# Fitting a nanobody to a bacterial DUF5655 domain

The nanobody covers a stretch of β-strands and neighbouring loops on a bacterial DUF5655 domain-containing protein. This surface mixes nonpolar side chains with acidic residues and arginines.

Target sequence: MSGNGGATAEIESFIAEWAGDTEPMRQWFERFYLQLKELADVELQFAARPGVSYSMRPKHARQKDRDLFAIVDVIDDDPAARWLSVCFYEDMITDPDERGELIPGGLAGSDGYCFDMFEDDEKLAHYLMARIAEAAVSASR

Starting nanobody: QLQLVESGGGLVQAGGSMRLSCAASRNIVNYSVGWHRQAPGKQRELVAKIRKERITYADSVKGRFTISRDNTKNTVYLQMNSLKVEDTAVYYCAAFSHLEDGDYWGQGTQVTVSS

All structures and outcomes here are computed, and none comes from an experiment. Numbering is sequential along each chain and follows no antibody scheme. Each variant is compared with the template, the best design so far, which is initially the starting nanobody.

## V29T and S97H

In the binder, V29 of CDR1 grazes target E101, while S97 of CDR3 hydrogen-bonds through its backbone to target R49. Predicted affinity decreases. The variant cannot be placed reliably on the target, so contacts offer no explanation.

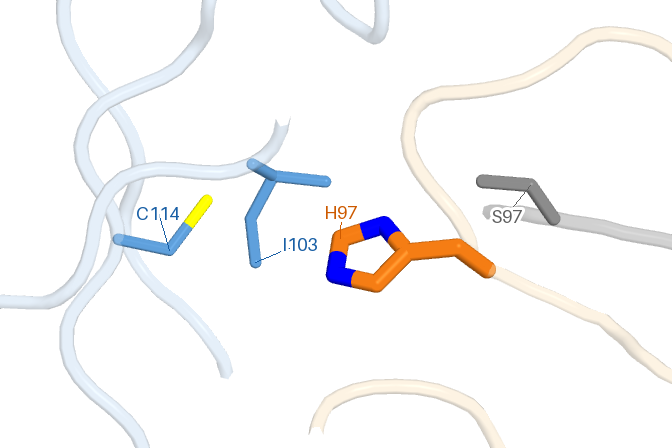
Binder S97H with target I103 and C114, showing the old side chain in gray, the new one in orange and target residues in blue. Each close-up shows one of several predicted models, with close polar atoms joined by dashes; some don't hold up in repeat predictions, and the text doesn't count them.

## V29K and D101E

Binder V29, beside target E101, becomes lysine, and binder D101, salt-bridged to target R57, grows by one carbon. This variant ranks worse. K29 gains a salt bridge to target E101 and the bridge to R57 survives, so the contacts leave the loss unexplained.

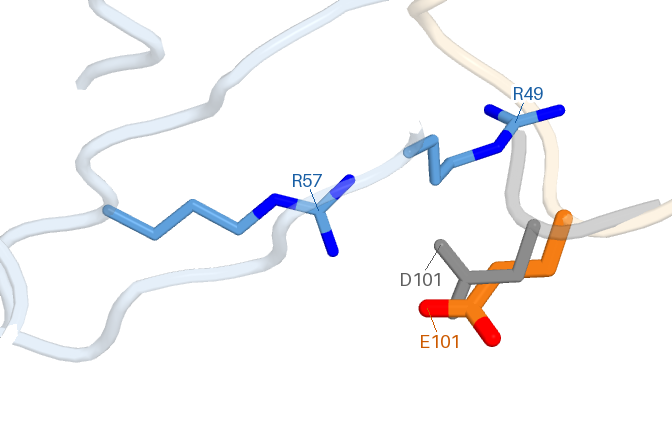
Binder D101E with target R49 and R57.

## S32K and E100Y

Binder S32 in CDR1 lightly touches target D77, and the backbone of binder E100 bonds to target R49. Predicted binding is far weaker with these replacements. No dependable complex emerges, and either larger side chain could be responsible.

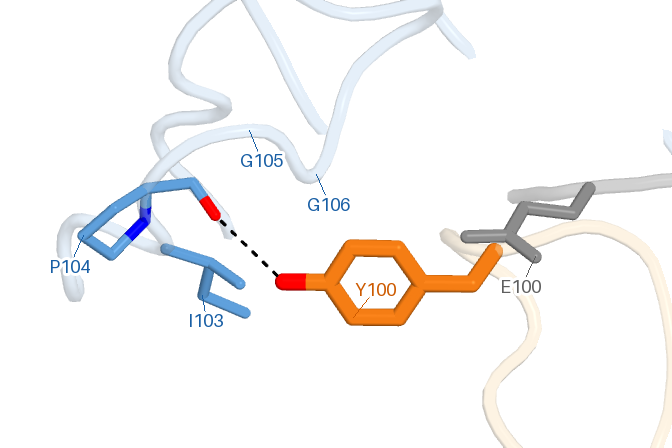
Binder E100Y with target I103, P104, G105 and G106.

## V29H and L99N

Binder V29 lies at the rim near target E101, whereas L99 in CDR3 rests against I71, C87 and C114 on the target's strands. Predicted binding is reduced. H29 holds no steady contact, and N99 bonds instead to the backbone of target G106 and A108. These polar contacts probably do not repay the lost hydrophobic packing, although H29 may contribute.

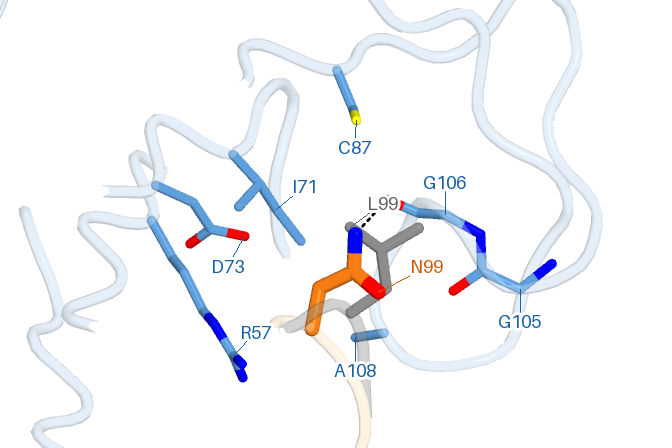
Binder L99N with target I71, C87, G106 and A108.

## H98K

Binder H98 lies against target D73, I75 and S85 and hydrogen-bonds to S85. With lysine here, predicted affinity decreases. K98 keeps I75 and S85 but loses D73, and binder E100 loses its backbone bond to target R49. A long, flexible side chain seems to suit this site less well than the ring, despite a charge opposite to that of D73.

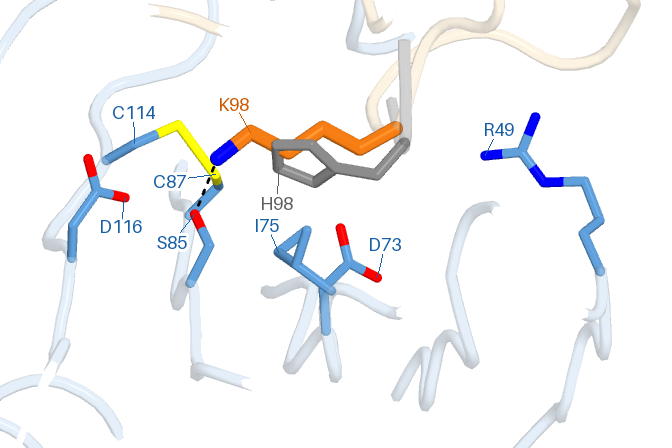
Binder H98K with target R49, D73, I75 and S85.

## V29N

Binder V29, in marginal contact with target E101, becomes a polar amide. Predicted binding is essentially unchanged, and the template stays. N29 remains just as peripheral, while binder H98 gains a hydrogen bond to target D73. The valine appears to contribute little.

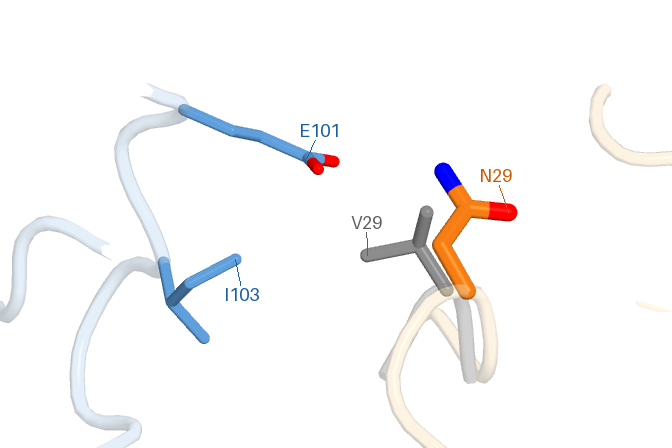
Binder V29N with target E101 and I103.

## K49L and S97A

Binder K49 in CDR2 bonds to the backbone of target G51 and D77 and forms a salt bridge with D77. Binder S97 makes its backbone bond to target R49. The variant ranks worse, and its placement is uncertain. Leucine lacks the amino group behind lysine's bonds, a plausible cost that cannot be separated from that of S97A.

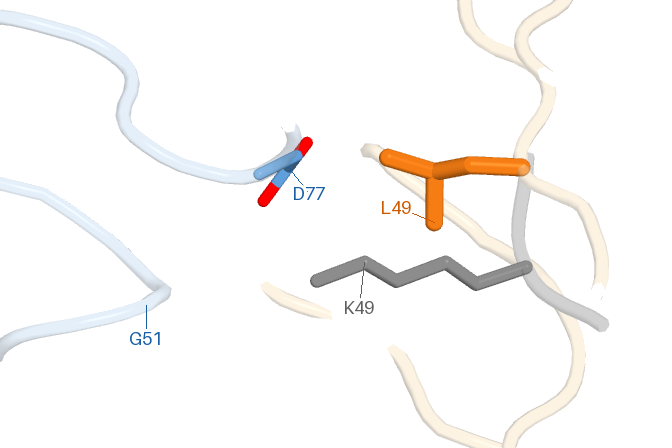
Binder K49L with target G51 and D77.

## R54L and E100S

Binder R54 in CDR2 bonds to the backbone of target A81 and F118, and binder E100 to target R49. Predicted binding is weaker. L54 settles against target W83 and F118, while S100 only brushes R49. The new nonpolar contacts may be too little to offset hydrogen bonds lost at both sites.

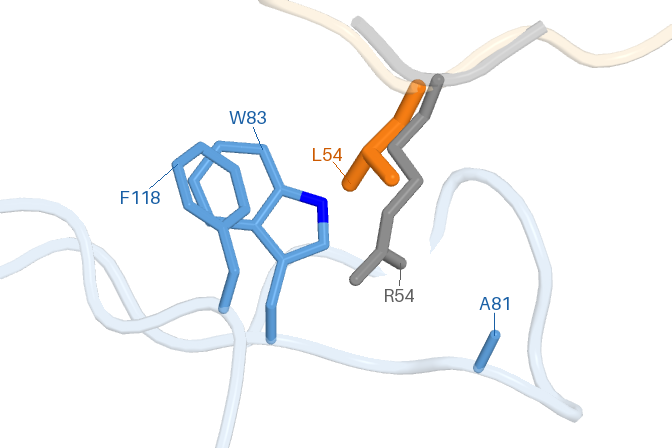
Binder R54L with target A81, W83 and F118.

## S32H and D101N

Binder S32, close to target D77, gains a ring, and binder D101, paired with target R57, becomes neutral. Predicted affinity decreases. Removing the charge opposite R57 is a possible cause, but there is no trustworthy structure to check.

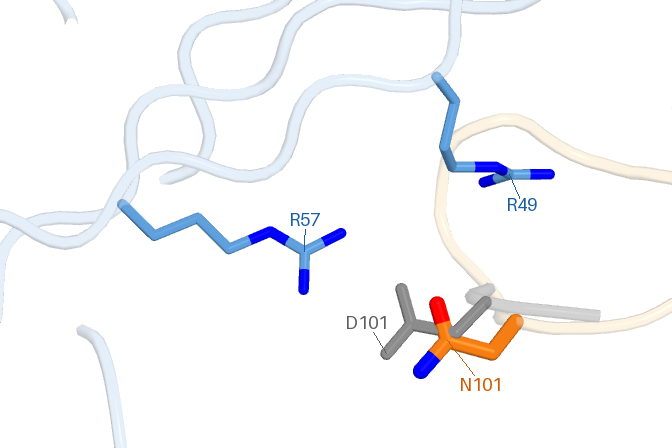
Binder D101N with target R49 and R57.

## T56G and H98T

Binder T56 in CDR2 skims target D77 and D78, and binder H98 sits on target D73, I75 and S85. With both shortened, the variant ranks far worse. Its binding mode is unresolved. Threonine may not reach histidine's partners, and glycine may loosen CDR2.

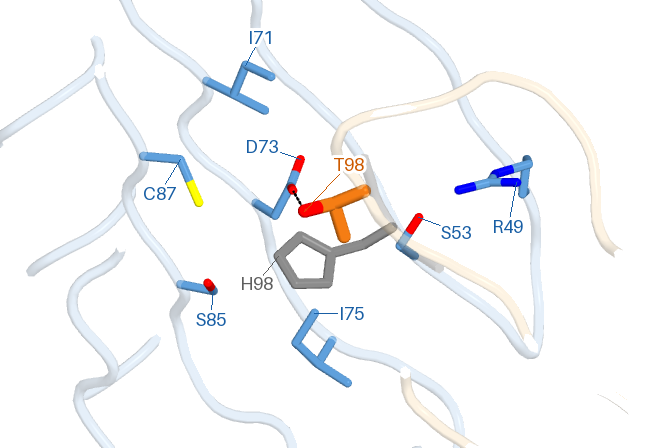
Binder H98T with target D73, I75 and S85.

## R51S

Binder R51 in CDR2 lies along target I75, D77 and W83 and forms a salt bridge with D77. Serine reduces predicted binding. S51 scarcely reaches D77, and binder K49 loses its bond to target G51. Charge and bulk disappear together, and the vacated space beside W83 is a plausible cost.

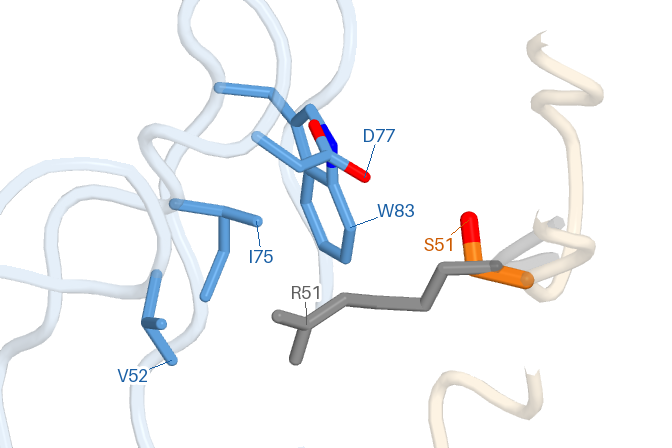
Binder R51S with target I75, D77 and W83.

## H98N and L99W

Binder H98 contacts target D73, I75 and S85, and its neighbour L99 covers target I71, C87 and C114. The variant ranks about the same and is not carried forward. N98 hydrogen-bonds to target S53, S55 and D73, while W99 spreads over target L68, I71, C87, F88, Y89 and L107. The strands appear to accept another pairing of polar and hydrophobic residues, though one replacement could be offsetting the other.

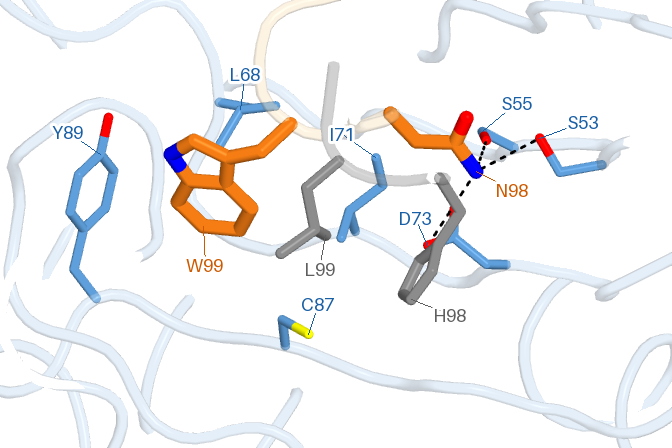
Binder H98N and L99W with target S53, S55, L68, I71, D73, C87 and Y89.

## K49Y and L99Y

Tyrosine replaces both binder K49, which holds target G51 and D77, and binder L99, on the target's I71 patch. Predicted affinity decreases sharply, and no reliable arrangement is found. Losing lysine's bonds could matter, as could bringing a hydroxyl to a nonpolar patch. Size alone at position 99 is a poor explanation, since tryptophan is tolerated alongside N98.

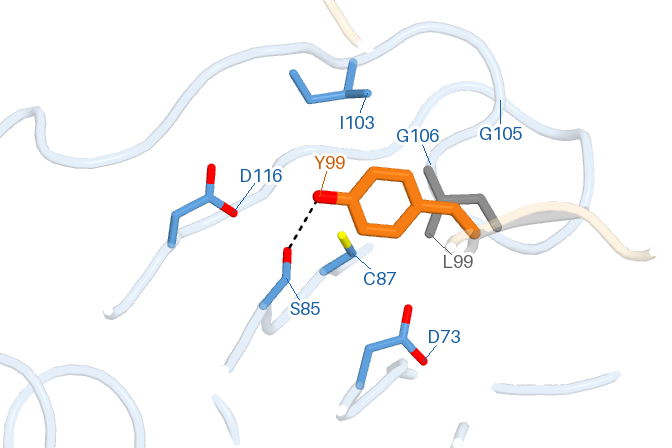
Binder L99Y with target D73, S85, C87 and G106.

## F96M and G102D

In the binder's CDR3, F96 leans on target V52 and G102 makes slight contact with target R49. Predicted binding is improved, and this variant becomes the template. M96 still meets V52, and D102 remains only marginally in touch with R49. Among other shifts, binder H98 gains a hydrogen bond to target D73 and binder L99 reaches target L107. Flexible methionine may let the loop settle, or the added negative charge may complement R49, but neither effect is isolated.

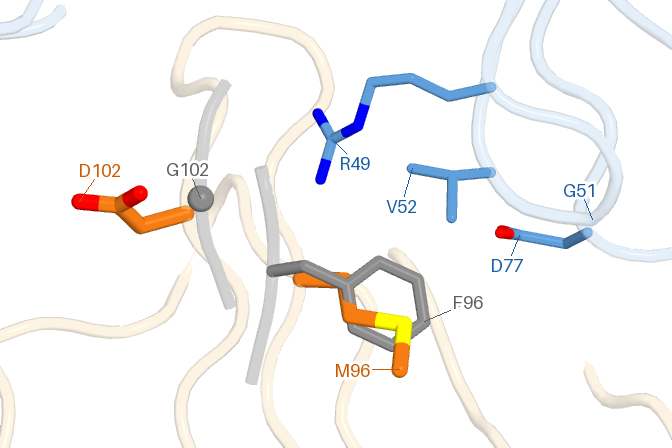
Binder F96M and G102D with target R49 and V52.

## T56K and S97K

Lysines replace binder T56, at the edge of target D77 and D78, and binder S97, whose backbone bonds to target R49. Predicted binding is far weaker than for the new template. The geometry is too uncertain to interpret, so repulsion between K97 and target R49 remains a conjecture.

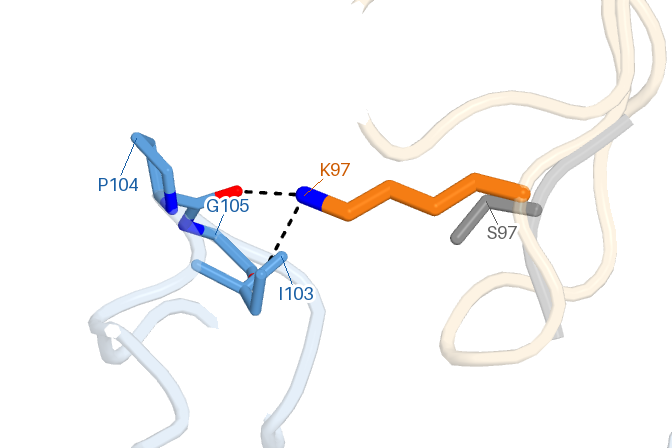
Binder S97K with target I103, P104 and G105.

## K49Y and S97E

Binder K49, bonded to target G51 and D77, becomes aromatic, and binder S97, bonded to target R49, becomes acidic. Predicted binding is greatly reduced, with no well-defined complex. Lysine's bonds may be missed, or position 97 may have little room for a long side chain of either charge.

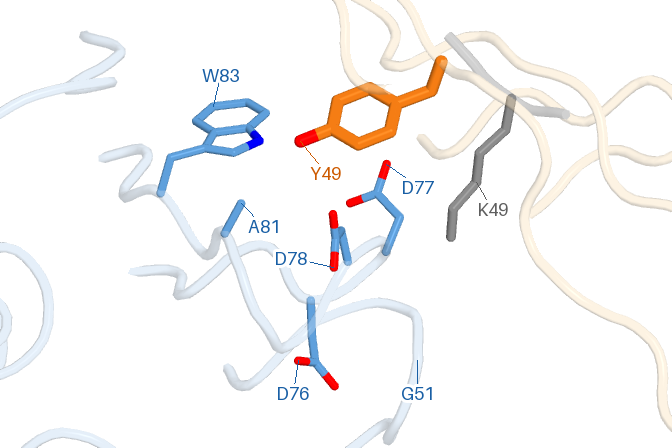
Binder K49Y with target G51, D76, D77 and D78.

## S32L and T56I

In the current template, binder S32 hydrogen-bonds to target D77, and binder T56 only grazes target D77 and D78. Predicted affinity increases, and both replacements join the template. L32 presses against D77, and I56 against D77 and D78. Binder R54 regains a bond to the backbone of target A81, while binder K49 loses its G51 bond and D77 salt bridge. Closer packing around this acidic loop seems to outweigh those losses, though the credit cannot be divided.

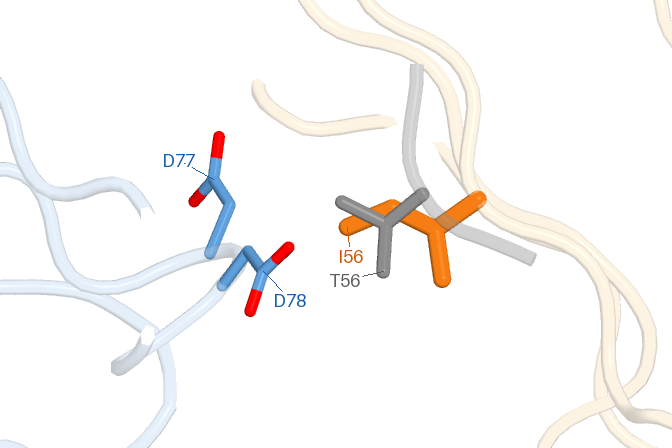
Binder T56I with target D77 and D78.

## R51L

Binder R51 rests on target I75 and W83 and pairs with target D77. With leucine, predicted binding is stronger, and the replacement is kept. L51 fits against D77 and W83. Binder K52 now also lies against target W83 and F118, and binder R54 against D77, while binder N30 and I56 lose contact with target I103 and D77, respectively. Set beside R51S, made on an earlier template, this suggests that position 51 needs nonpolar bulk more than charge.

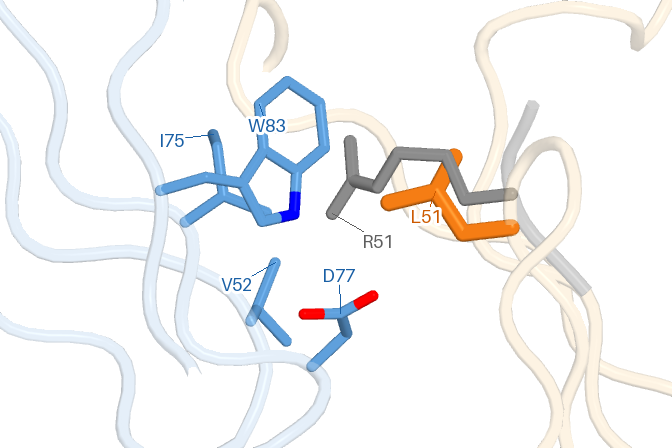
Binder R51L with target I75, D77 and W83.

## The design with S32L, R51L, T56I, F96M and G102D

This last template is the best design overall. It ranks far better than the starting nanobody, and its interface is predicted with confidence.

Final nanobody: QLQLVESGGGLVQAGGSMRLSCAASRNIVNYLVGWHRQAPGKQRELVAKILKERIIYADSVKGRFTISRDNTKNTVYLQMNSLKVEDTAVYYCAAMSHLEDDDYWGQGTQVTVSS

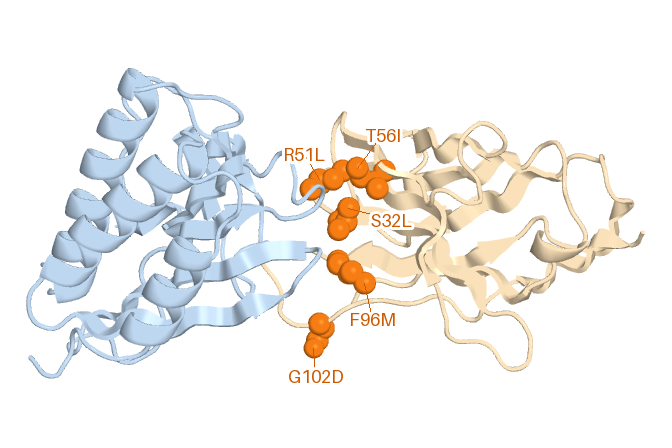
The whole final complex, with the target in pale blue, the binder in pale orange and side chains that differ from the start as orange spheres.

## What this target wants from a binder

On the target's strands, the predictions favor a compact hydrogen-bonding residue that reaches D73, as binder H98 does, next to a hydrophobic one such as L99 over target I71, C87 and C114. They also favor an acidic CDR3. Binder D101 and D103 pair with target R57 and R49, and the backbones of S97 and E100 hold R49 too. M96, against target V52, and D102 are supported only as a pair.

Around the target's acidic loop and W83, the predictions favor medium-sized aliphatic side chains: binder L51, and L32 together with I56. In the final complex, L32 lies against target V52 and I56 against D78. Basic binder residues surround this packing, with K49 bonding to the backbone of target G51 and D77, K52 pairing with target E101 and D116, and R54 with target D77.

The predictions disfavor serine at binder position 51 and lysine at 98. Replacing binder K49, R54, S97, E100 or D101, or putting asparagine or tyrosine at 99, also looks risky, although that evidence comes only from paired replacements.